Researcher: The target is a bacterial YCII-related domain-containing protein: MYTIVLRFTERRADAARWMEGHKAWLRQGFDDGVFLLAGSLHPQAGGAVLAHGEDRDALAGRVAADPFVAQGVVQAEILEITPSRTDARLAFLAGSAHA

The starting binder is a nanobody: QVQLVESGGALVQPGGSLRLSCAASGFTFPIYVARWYRQAPGKEREWVAAIVFYNDRITYEDSVKGRFTISRDDARNTVYLQMNSLKPEDTAVYYCAALYLKPVGDGSRYRLKYHWGQGTQVTVSS

Folding the sequences together gives this model.
Amino acid sequence: MYTIVLRFTERRADAARWMEGHKAWLRQGFDDGVFLLAGSLHPQAGGAVLAHGEDRDALAGRVAADPFVAQGVVQAEILEITPSRTDARLAFLAGSAHA
Amino acid sequence: QVQLVESGGALVQPGGSLRLSCAASGFTFPIYVARWYRQAPGKEREWVAAIVFYNDRITYEDSVKGRFTISRDDARNTVYLQMNSLKPEDTAVYYCAALYLKPVGDGSRYRLKYHWGQGTQVTVSS
Repeated sequence: MYTIVLRFTERRADAARWMEGHKAWLRQGFDDGVFLLAGSLHPQAGGAVLAHGEDRDALAGRVAADPFVAQGVVQAEILEITPSRTDARLAFLAGSAHA
Repeated sequence: QVQLVESGGALVQPGGSLRLSCAASGFTFPIYVARWYRQAPGKEREWVAAIVFYNDRITYEDSVKGRFTISRDDARNTVYLQMNSLKPEDTAVYYCAALYLKPVGDGSRYRLKYHWGQGTQVTVSS
């Protein structure tokens, strides 16, 4: 599984222009069953997404398709996590990580 | 070392056409997005066109829609900007930029980072 961090850059002022495309990108990731969680970084530093079910290269391509990433509104960083323990509600993550 | 080299900039009359090229080399990870920017004297750099390699989605700045076409040639590792119906306001230095995946830290983290070319001059004047 992966943590995706989307930090605002000096081009943050362009966010309003690309916001609808960014929201559509988020919606597609959840609809595809890839995104598990999305939220804001405190204090208003950007956003973060938890993802699973794609390999690193496929996920990097998906993340690069975010209009915020593509237009430089945010800088994306991807952290790879191999789950070793989970809450029962997230047990499906341990099965995916071992495949 | 990663490099992007623009070429094809020239002096052209209004209504003319140019094709810019951006040749990529030294990238050990895939390029995911290519963009064209331009900067006119005394103005801020502005975005012109983008192509997302993941889904081939192409976007343009409104002022160039219908006149400019971005494309790519994976065999040559090159991105193009075909510019038609050129106007004096298109006069600028044109830059390409490529988004690629860069490993950082201890190898558990990856950053999507832009690399920028040096630019090529386009002048539209009678």

Where do they meet?

Modeller: The structures and binding effects are all model predictions, so experiments might show otherwise. Numbering runs sequentially along each chain, without an antibody scheme. The binder's CDR loops cover a helical stretch of the target rich in small residues: A60, G61, A64, A65 and A70. CDR3 also runs along a target strand, making backbone hydrogen bonds with A76, I78 and E80, while the framework reaches target R17 and W18.

Researcher: Take Y to R at position 54 and S to I at position 108. How does that candidate compare with the start?

Modeller: It is predicted to outperform it and becomes the running best. In CDR2, arginine lies against target G61 and R62 as tyrosine did, but brings like charges together. In CDR3, isoleucine gives up the backbone hydrogen bond to target E80 and only grazes L79. These contacts don't explain the gain.

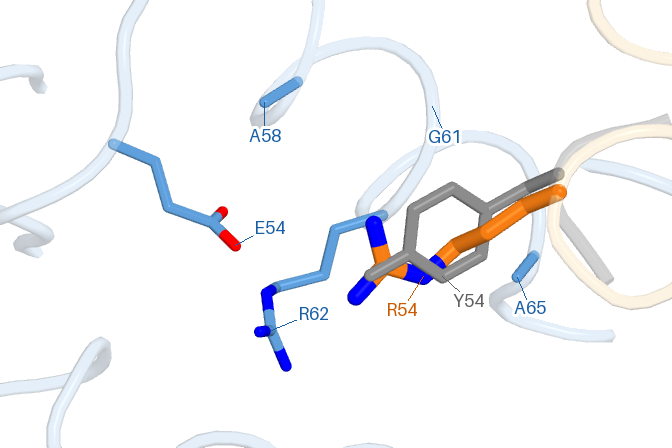
Y to R at binder position 54 near target G61, R62 and A65, with the old side chain gray, the new one orange and target residues blue. Only one of the repeated predictions is pictured each time, with dashes for its possible hydrogen bonds; the text follows the consensus of the predictions, so the two can differ.

Researcher: Is binding lower or higher after R to S at position 54 and L to H at position 112?

Modeller: Much lower, by prediction. Serine only brushes target G61 and A65. The CDR3 leucine sat against target V63, A64 and A76; histidine keeps the backbone bond to A76 and adds a hydrogen bond to A60, but leaves A64. A polar ring may suit this nonpolar patch poorly, though the serine could share the blame.

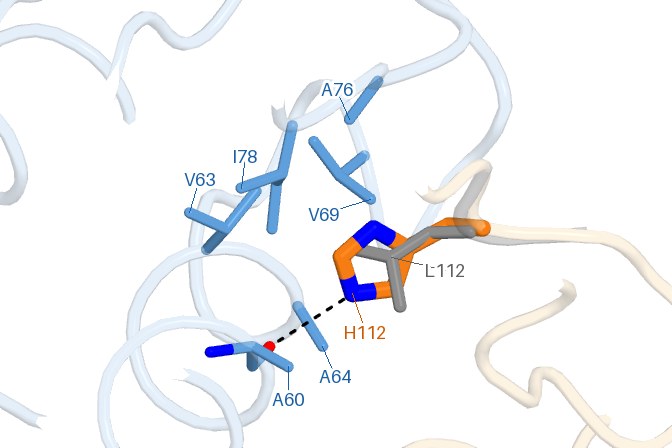
L to H at binder position 112, among target A60, V63, A64 and A76.

Researcher: I need something at least as good as the running best. Does R to Y at position 109 with R to K at position 111 clear that bar?

Modeller: Yes, its predicted binding matches, though the running best stays. Both CDR3 arginines formed salt bridges with target E77, and both replacements simply rest against it. Lysine also drops the contact with target Q75. Those salt bridges appear dispensable.

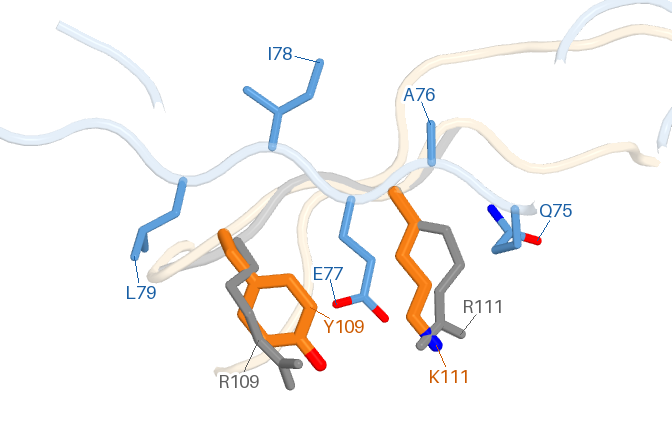
R to Y at binder position 109 and R to K at 111, beside target Q75, E77 and L79.

Researcher: How does a candidate with R to H at position 35, A to Q at 50 and R to Y at 111 compare?

Modeller: It closely matches the running best in modelled affinity and isn't kept. Histidine in CDR1 retains the hydrogen bond to the target's A70 backbone but loses Q71, which the CDR2 glutamine now bonds to. Tyrosine touches target E77 without a salt bridge. New hydrogen bonds from binder Y32 and Y37 to target D57 and R11 may help offset the losses.

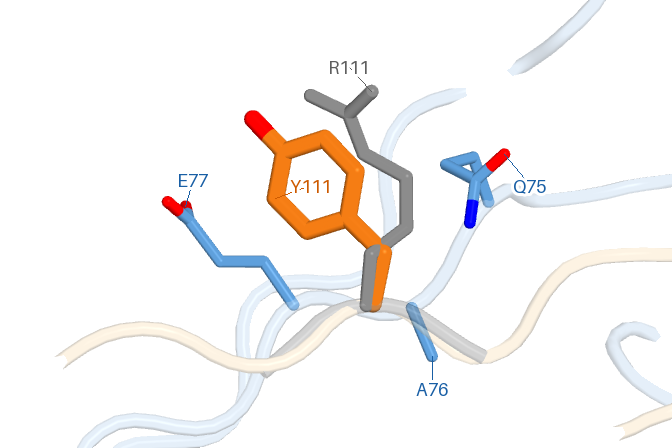
R to Y at binder position 111, beside target Q75, A76 and E77.

Researcher: Does binding fall or rise with Y to H at position 32 and L to I at position 112?

Modeller: It is predicted to fall sharply. The CDR1 tyrosine spanned target A60, G61 and A64, whereas histidine reaches only A60. Isoleucine, branching nearer its backbone than leucine, trades target A64 for V69. Both mutations withdraw from A64, so poorer coverage of the helix is a plausible cause.

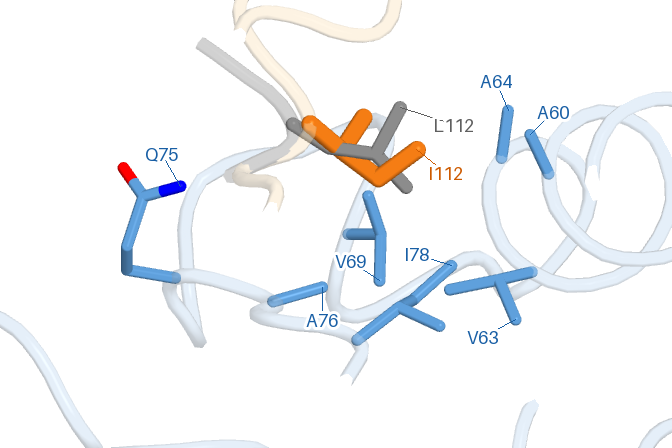
L to I at binder position 112, among target V63, A64, V69 and A76.

Researcher: Is I to G at position 108 with Y to W at position 110 at least as good as the running best?

Modeller: Yes, it surpasses it in predicted binding, and both mutations carry forward. Glycine restores the backbone hydrogen bond to target E80. Tryptophan loses tyrosine's hydrogen bond to target R56 but spreads across R56, I78 and E80. The broader ring, the flexible glycine or both may seat CDR3 better along the strand.

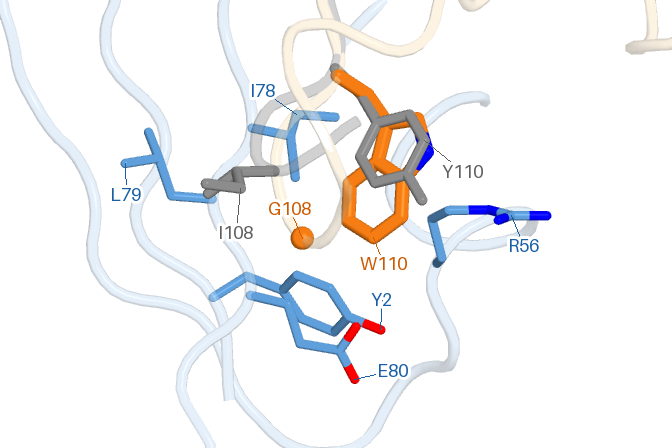
I to G at binder position 108 and Y to W at 110, near target R56, I78 and E80.

Researcher: How does Y to R at position 32 with R to I at position 111 measure up?

Modeller: Its computed affinity falls short. Arginine leaves target A60, G61 and A64 for a salt bridge with D57, close to the positive R56. The binder shifts, and its V33 and R35 lose their hold on target A70. Isoleucine still touches target Q75 and E77, without the salt bridge. Since losing that bridge was tolerated before, position 32 is the likelier cause.

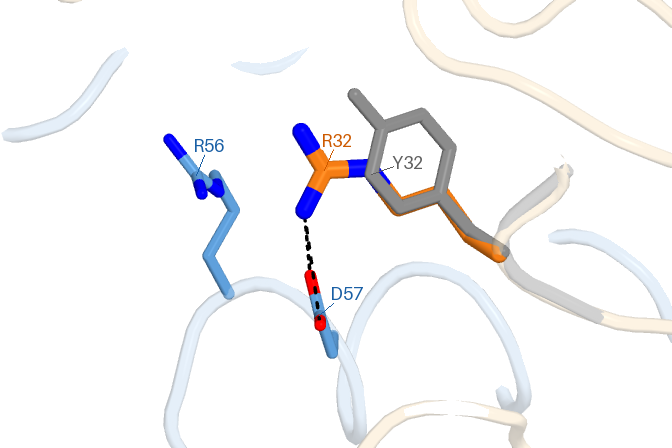
Y to R at binder position 32 near target R56 and D57, with the old binder laid onto the new pose.

Researcher: Is binding weaker or stronger after L to K at position 101 and R to G at position 111?

Modeller: Far weaker, in the model. The CDR3 leucine rested on target R56 and A60; lysine instead pairs with D57 while placing its charge near R56. Glycine scarcely reaches target A76 and E77. Lost nonpolar contact and a floppier strand could each contribute.

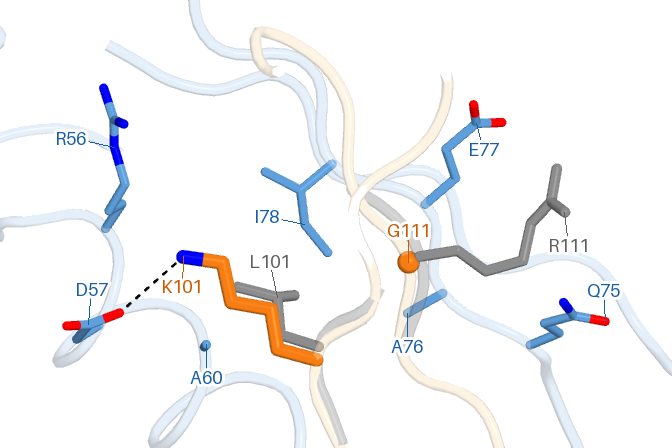
L to K at binder position 101 and R to G at 111, near target R56, D57, A60 and E77.

Researcher: Does Y to R at position 32 with W to Y at position 110 reach the level of the running best?

Modeller: No, it is predicted to fall short. Arginine again turns to target D57, with the same shift away from A70. Tyrosine keeps target R56 and the backbone bond to I78, but lacks tryptophan's wider coverage. The repeated shift points to the arginine.

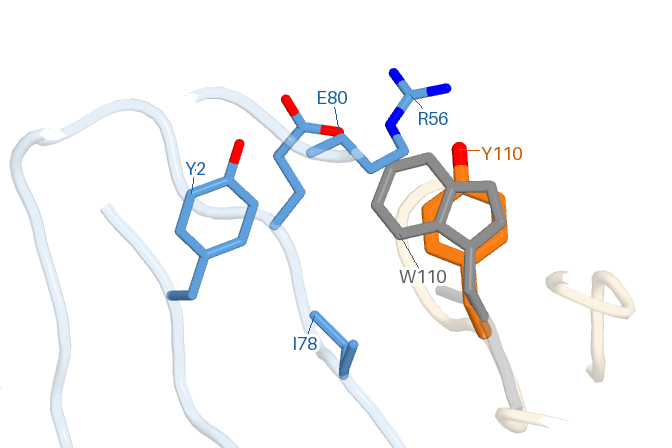
W to Y at binder position 110, near target R56, I78 and E80.

Researcher: Where does G to L at position 108 with W to G at position 110 stand?

Modeller: Below the running best in predicted affinity. Leucine loses the backbone bond to target E80 and only skims the strand. Glycine preserves the bond to target I78 but has no side chain to cover R56, I78 and E80. That backbone bond apparently cannot make up for the combined losses.

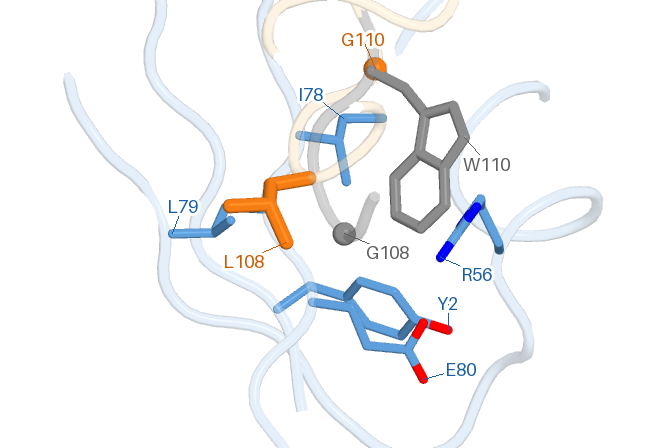
G to L at binder position 108 and W to G at 110, near target R56, I78, L79 and E80.

Researcher: Which way does binding move with Y to K at position 32 and T to Q at position 59?

Modeller: Lower, according to the prediction. Lysine pairs with target D57, and the binder shifts as it did with arginine. In CDR2, threonine touched target W18 and hydrogen-bonded to Q71, while glutamine finds no lasting contact. A salt bridge again seems a poor exchange for a ring lying on the helix.

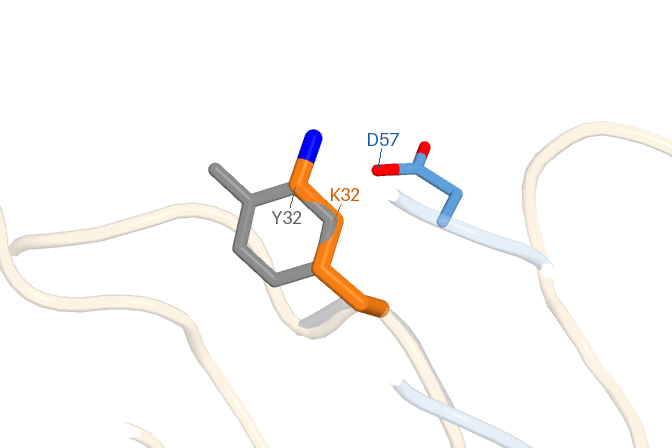
Y to K at binder position 32 near target D57, with the old binder laid onto the new pose.

Researcher: Does a candidate with F to Y at position 53, W to Y at 110 and R to I at 111 clear the bar?

Modeller: Yes, it is expected to bind about equally, without displacing the running best. Neither residue at CDR2 position 53 holds a contact. Tyrosine at 110 covers less but regains the hydrogen bond to target R56, and isoleucine leans on E77. Salt bridges to target E77 and R17, from binder positions 111 and 61, disappear. Tyrosine thus looks workable at 110.

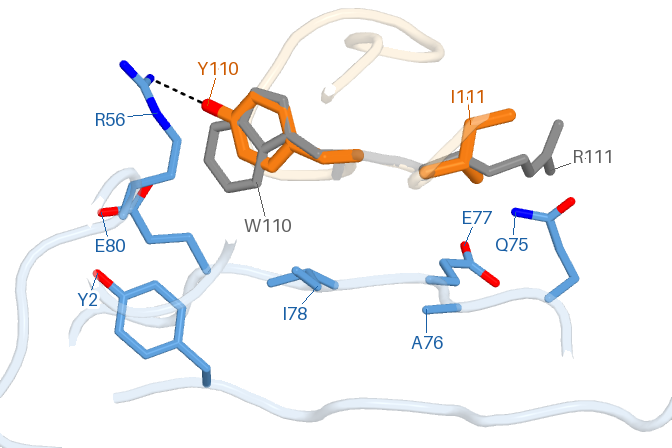
W to Y at binder position 110 and R to I at 111, near target R56, E77 and I78.

Researcher: How do F to S at position 29, R to I at 111 and K to E at 113 compare with the running best?

Modeller: Together they outperform it in predicted affinity and carry forward. Serine in CDR1 loses only a faint touch on target R56. Isoleucine replaces the salt bridge to target E77 with simple contact, and the CDR3 glutamate just reaches Q75, where lysine had no stable partner. The contacts offer no clear explanation, and no single mutation can take the credit.

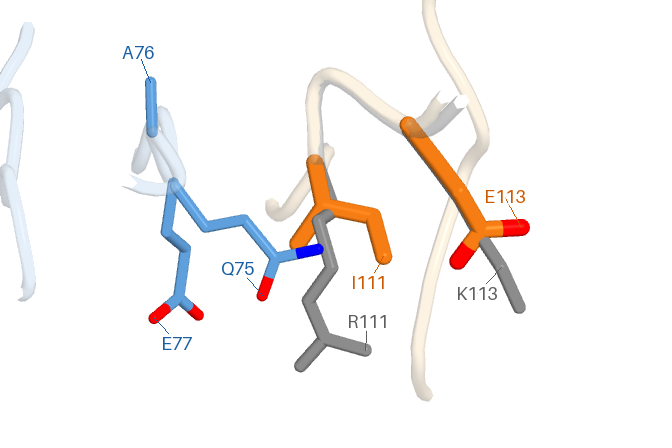
R to I at binder position 111 and K to E at 113, beside target Q75, A76 and E77.

Researcher: Is binding lower or higher after Y to L at position 32, R to K at 54 and T to V at 59?

Modeller: Lower, as modelled. Leucine keeps target A60 and A64 but misses G61, which lysine now touches alongside R62. Valine retains target W18 but lacks the hydroxyl that bonded to Q71. Losing either the flat ring or that hydrogen bond could matter.

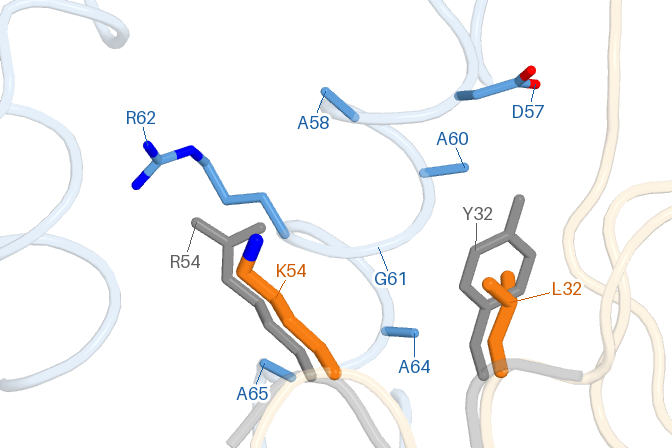
Y to L at binder position 32 and R to K at 54, near target A60, G61, R62 and A64.

Researcher: Would Y to W at position 32, R to N at 35 and L to W at 101 at least equal the running best?

Modeller: No, predicted binding falls far short. Tryptophan at 32 covers the same residues as tyrosine, while asparagine keeps target A70 but loses Q71. Tryptophan at 101 leaves target R56 and extends onto V63 and the strand. Binder L112 then loses target V63 and A76, and binder L99 loses A64, suggesting that the large ring crowds out its neighbours.

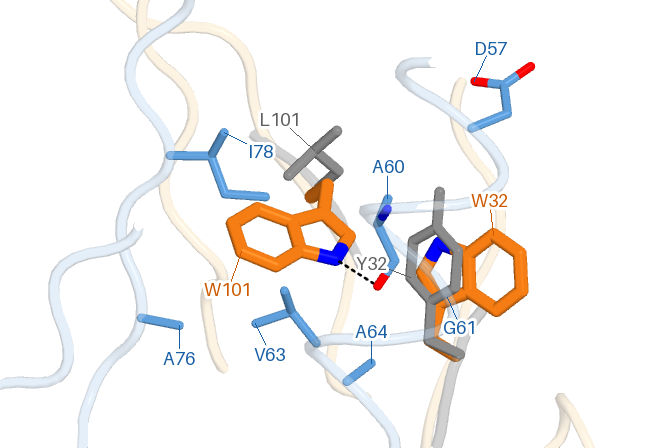
Y to W at binder position 32 and L to W at 101, near target A60, V63, A64 and A76.

Researcher: How does R to Y at position 54 with W to V at position 110 fare?

Modeller: It trails the running best in computed affinity. Tyrosine removes the like-charge pairing with target R62 and adds G61 and A65. Valine still touches target R56 and I78 but not E80, and binder G108 loses its backbone bond there. The smaller side chain may loosen this end of CDR3, although position 54 could contribute.

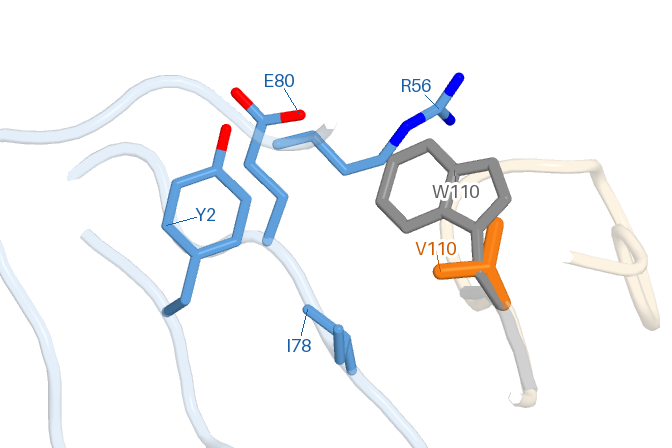
W to V at binder position 110, near target R56, I78 and E80.

Researcher: Which design is best overall?

Modeller: The one with F to S at position 29, Y to R at 54, S to G at 108, Y to W at 110, R to I at 111 and K to E at 113. It is predicted to bind far better than the start, with a confidently modelled interface: QVQLVESGGALVQPGGSLRLSCAASGFTSPIYVARWYRQAPGKEREWVAAIVFRNDRITYEDSVKGRFTISRDDARNTVYLQMNSLKPEDTAVYYCAALYLKPVGDGGRWILEYHWGQGTQVTVSS

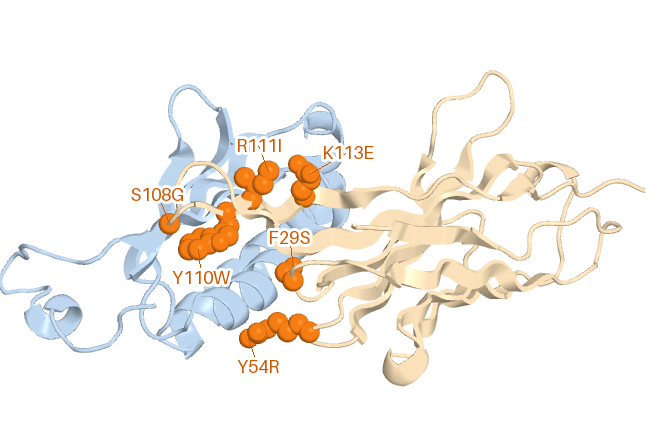
The whole final complex, with the target pale blue, the binder pale orange and side chains that differ from the start as orange spheres.

Researcher: So what does this target want from a binder?

Modeller: Mutations always came in groups, so each position's role is an inference. The predictions favor close nonpolar coverage of the helix around target A60 to A64, with tyrosine at binder position 32 and leucines at 101 and 112. They also favor CDR3 backbone pairing with target A76, I78 and E80, with glycine at binder position 108 and tryptophan or tyrosine at 110. Hydrogen bonds to target A70 and Q71, supplied here by binder R35, T59 and Y114, look worth keeping, while binder positions 109 and 111 need no salt bridge.

The predictions argue against giving up helix coverage at binder positions 32 or 101 for a charge pair with target D57. They also disfavor a bulky ring at binder position 101, histidine or isoleucine at 112, and a small side chain at 110.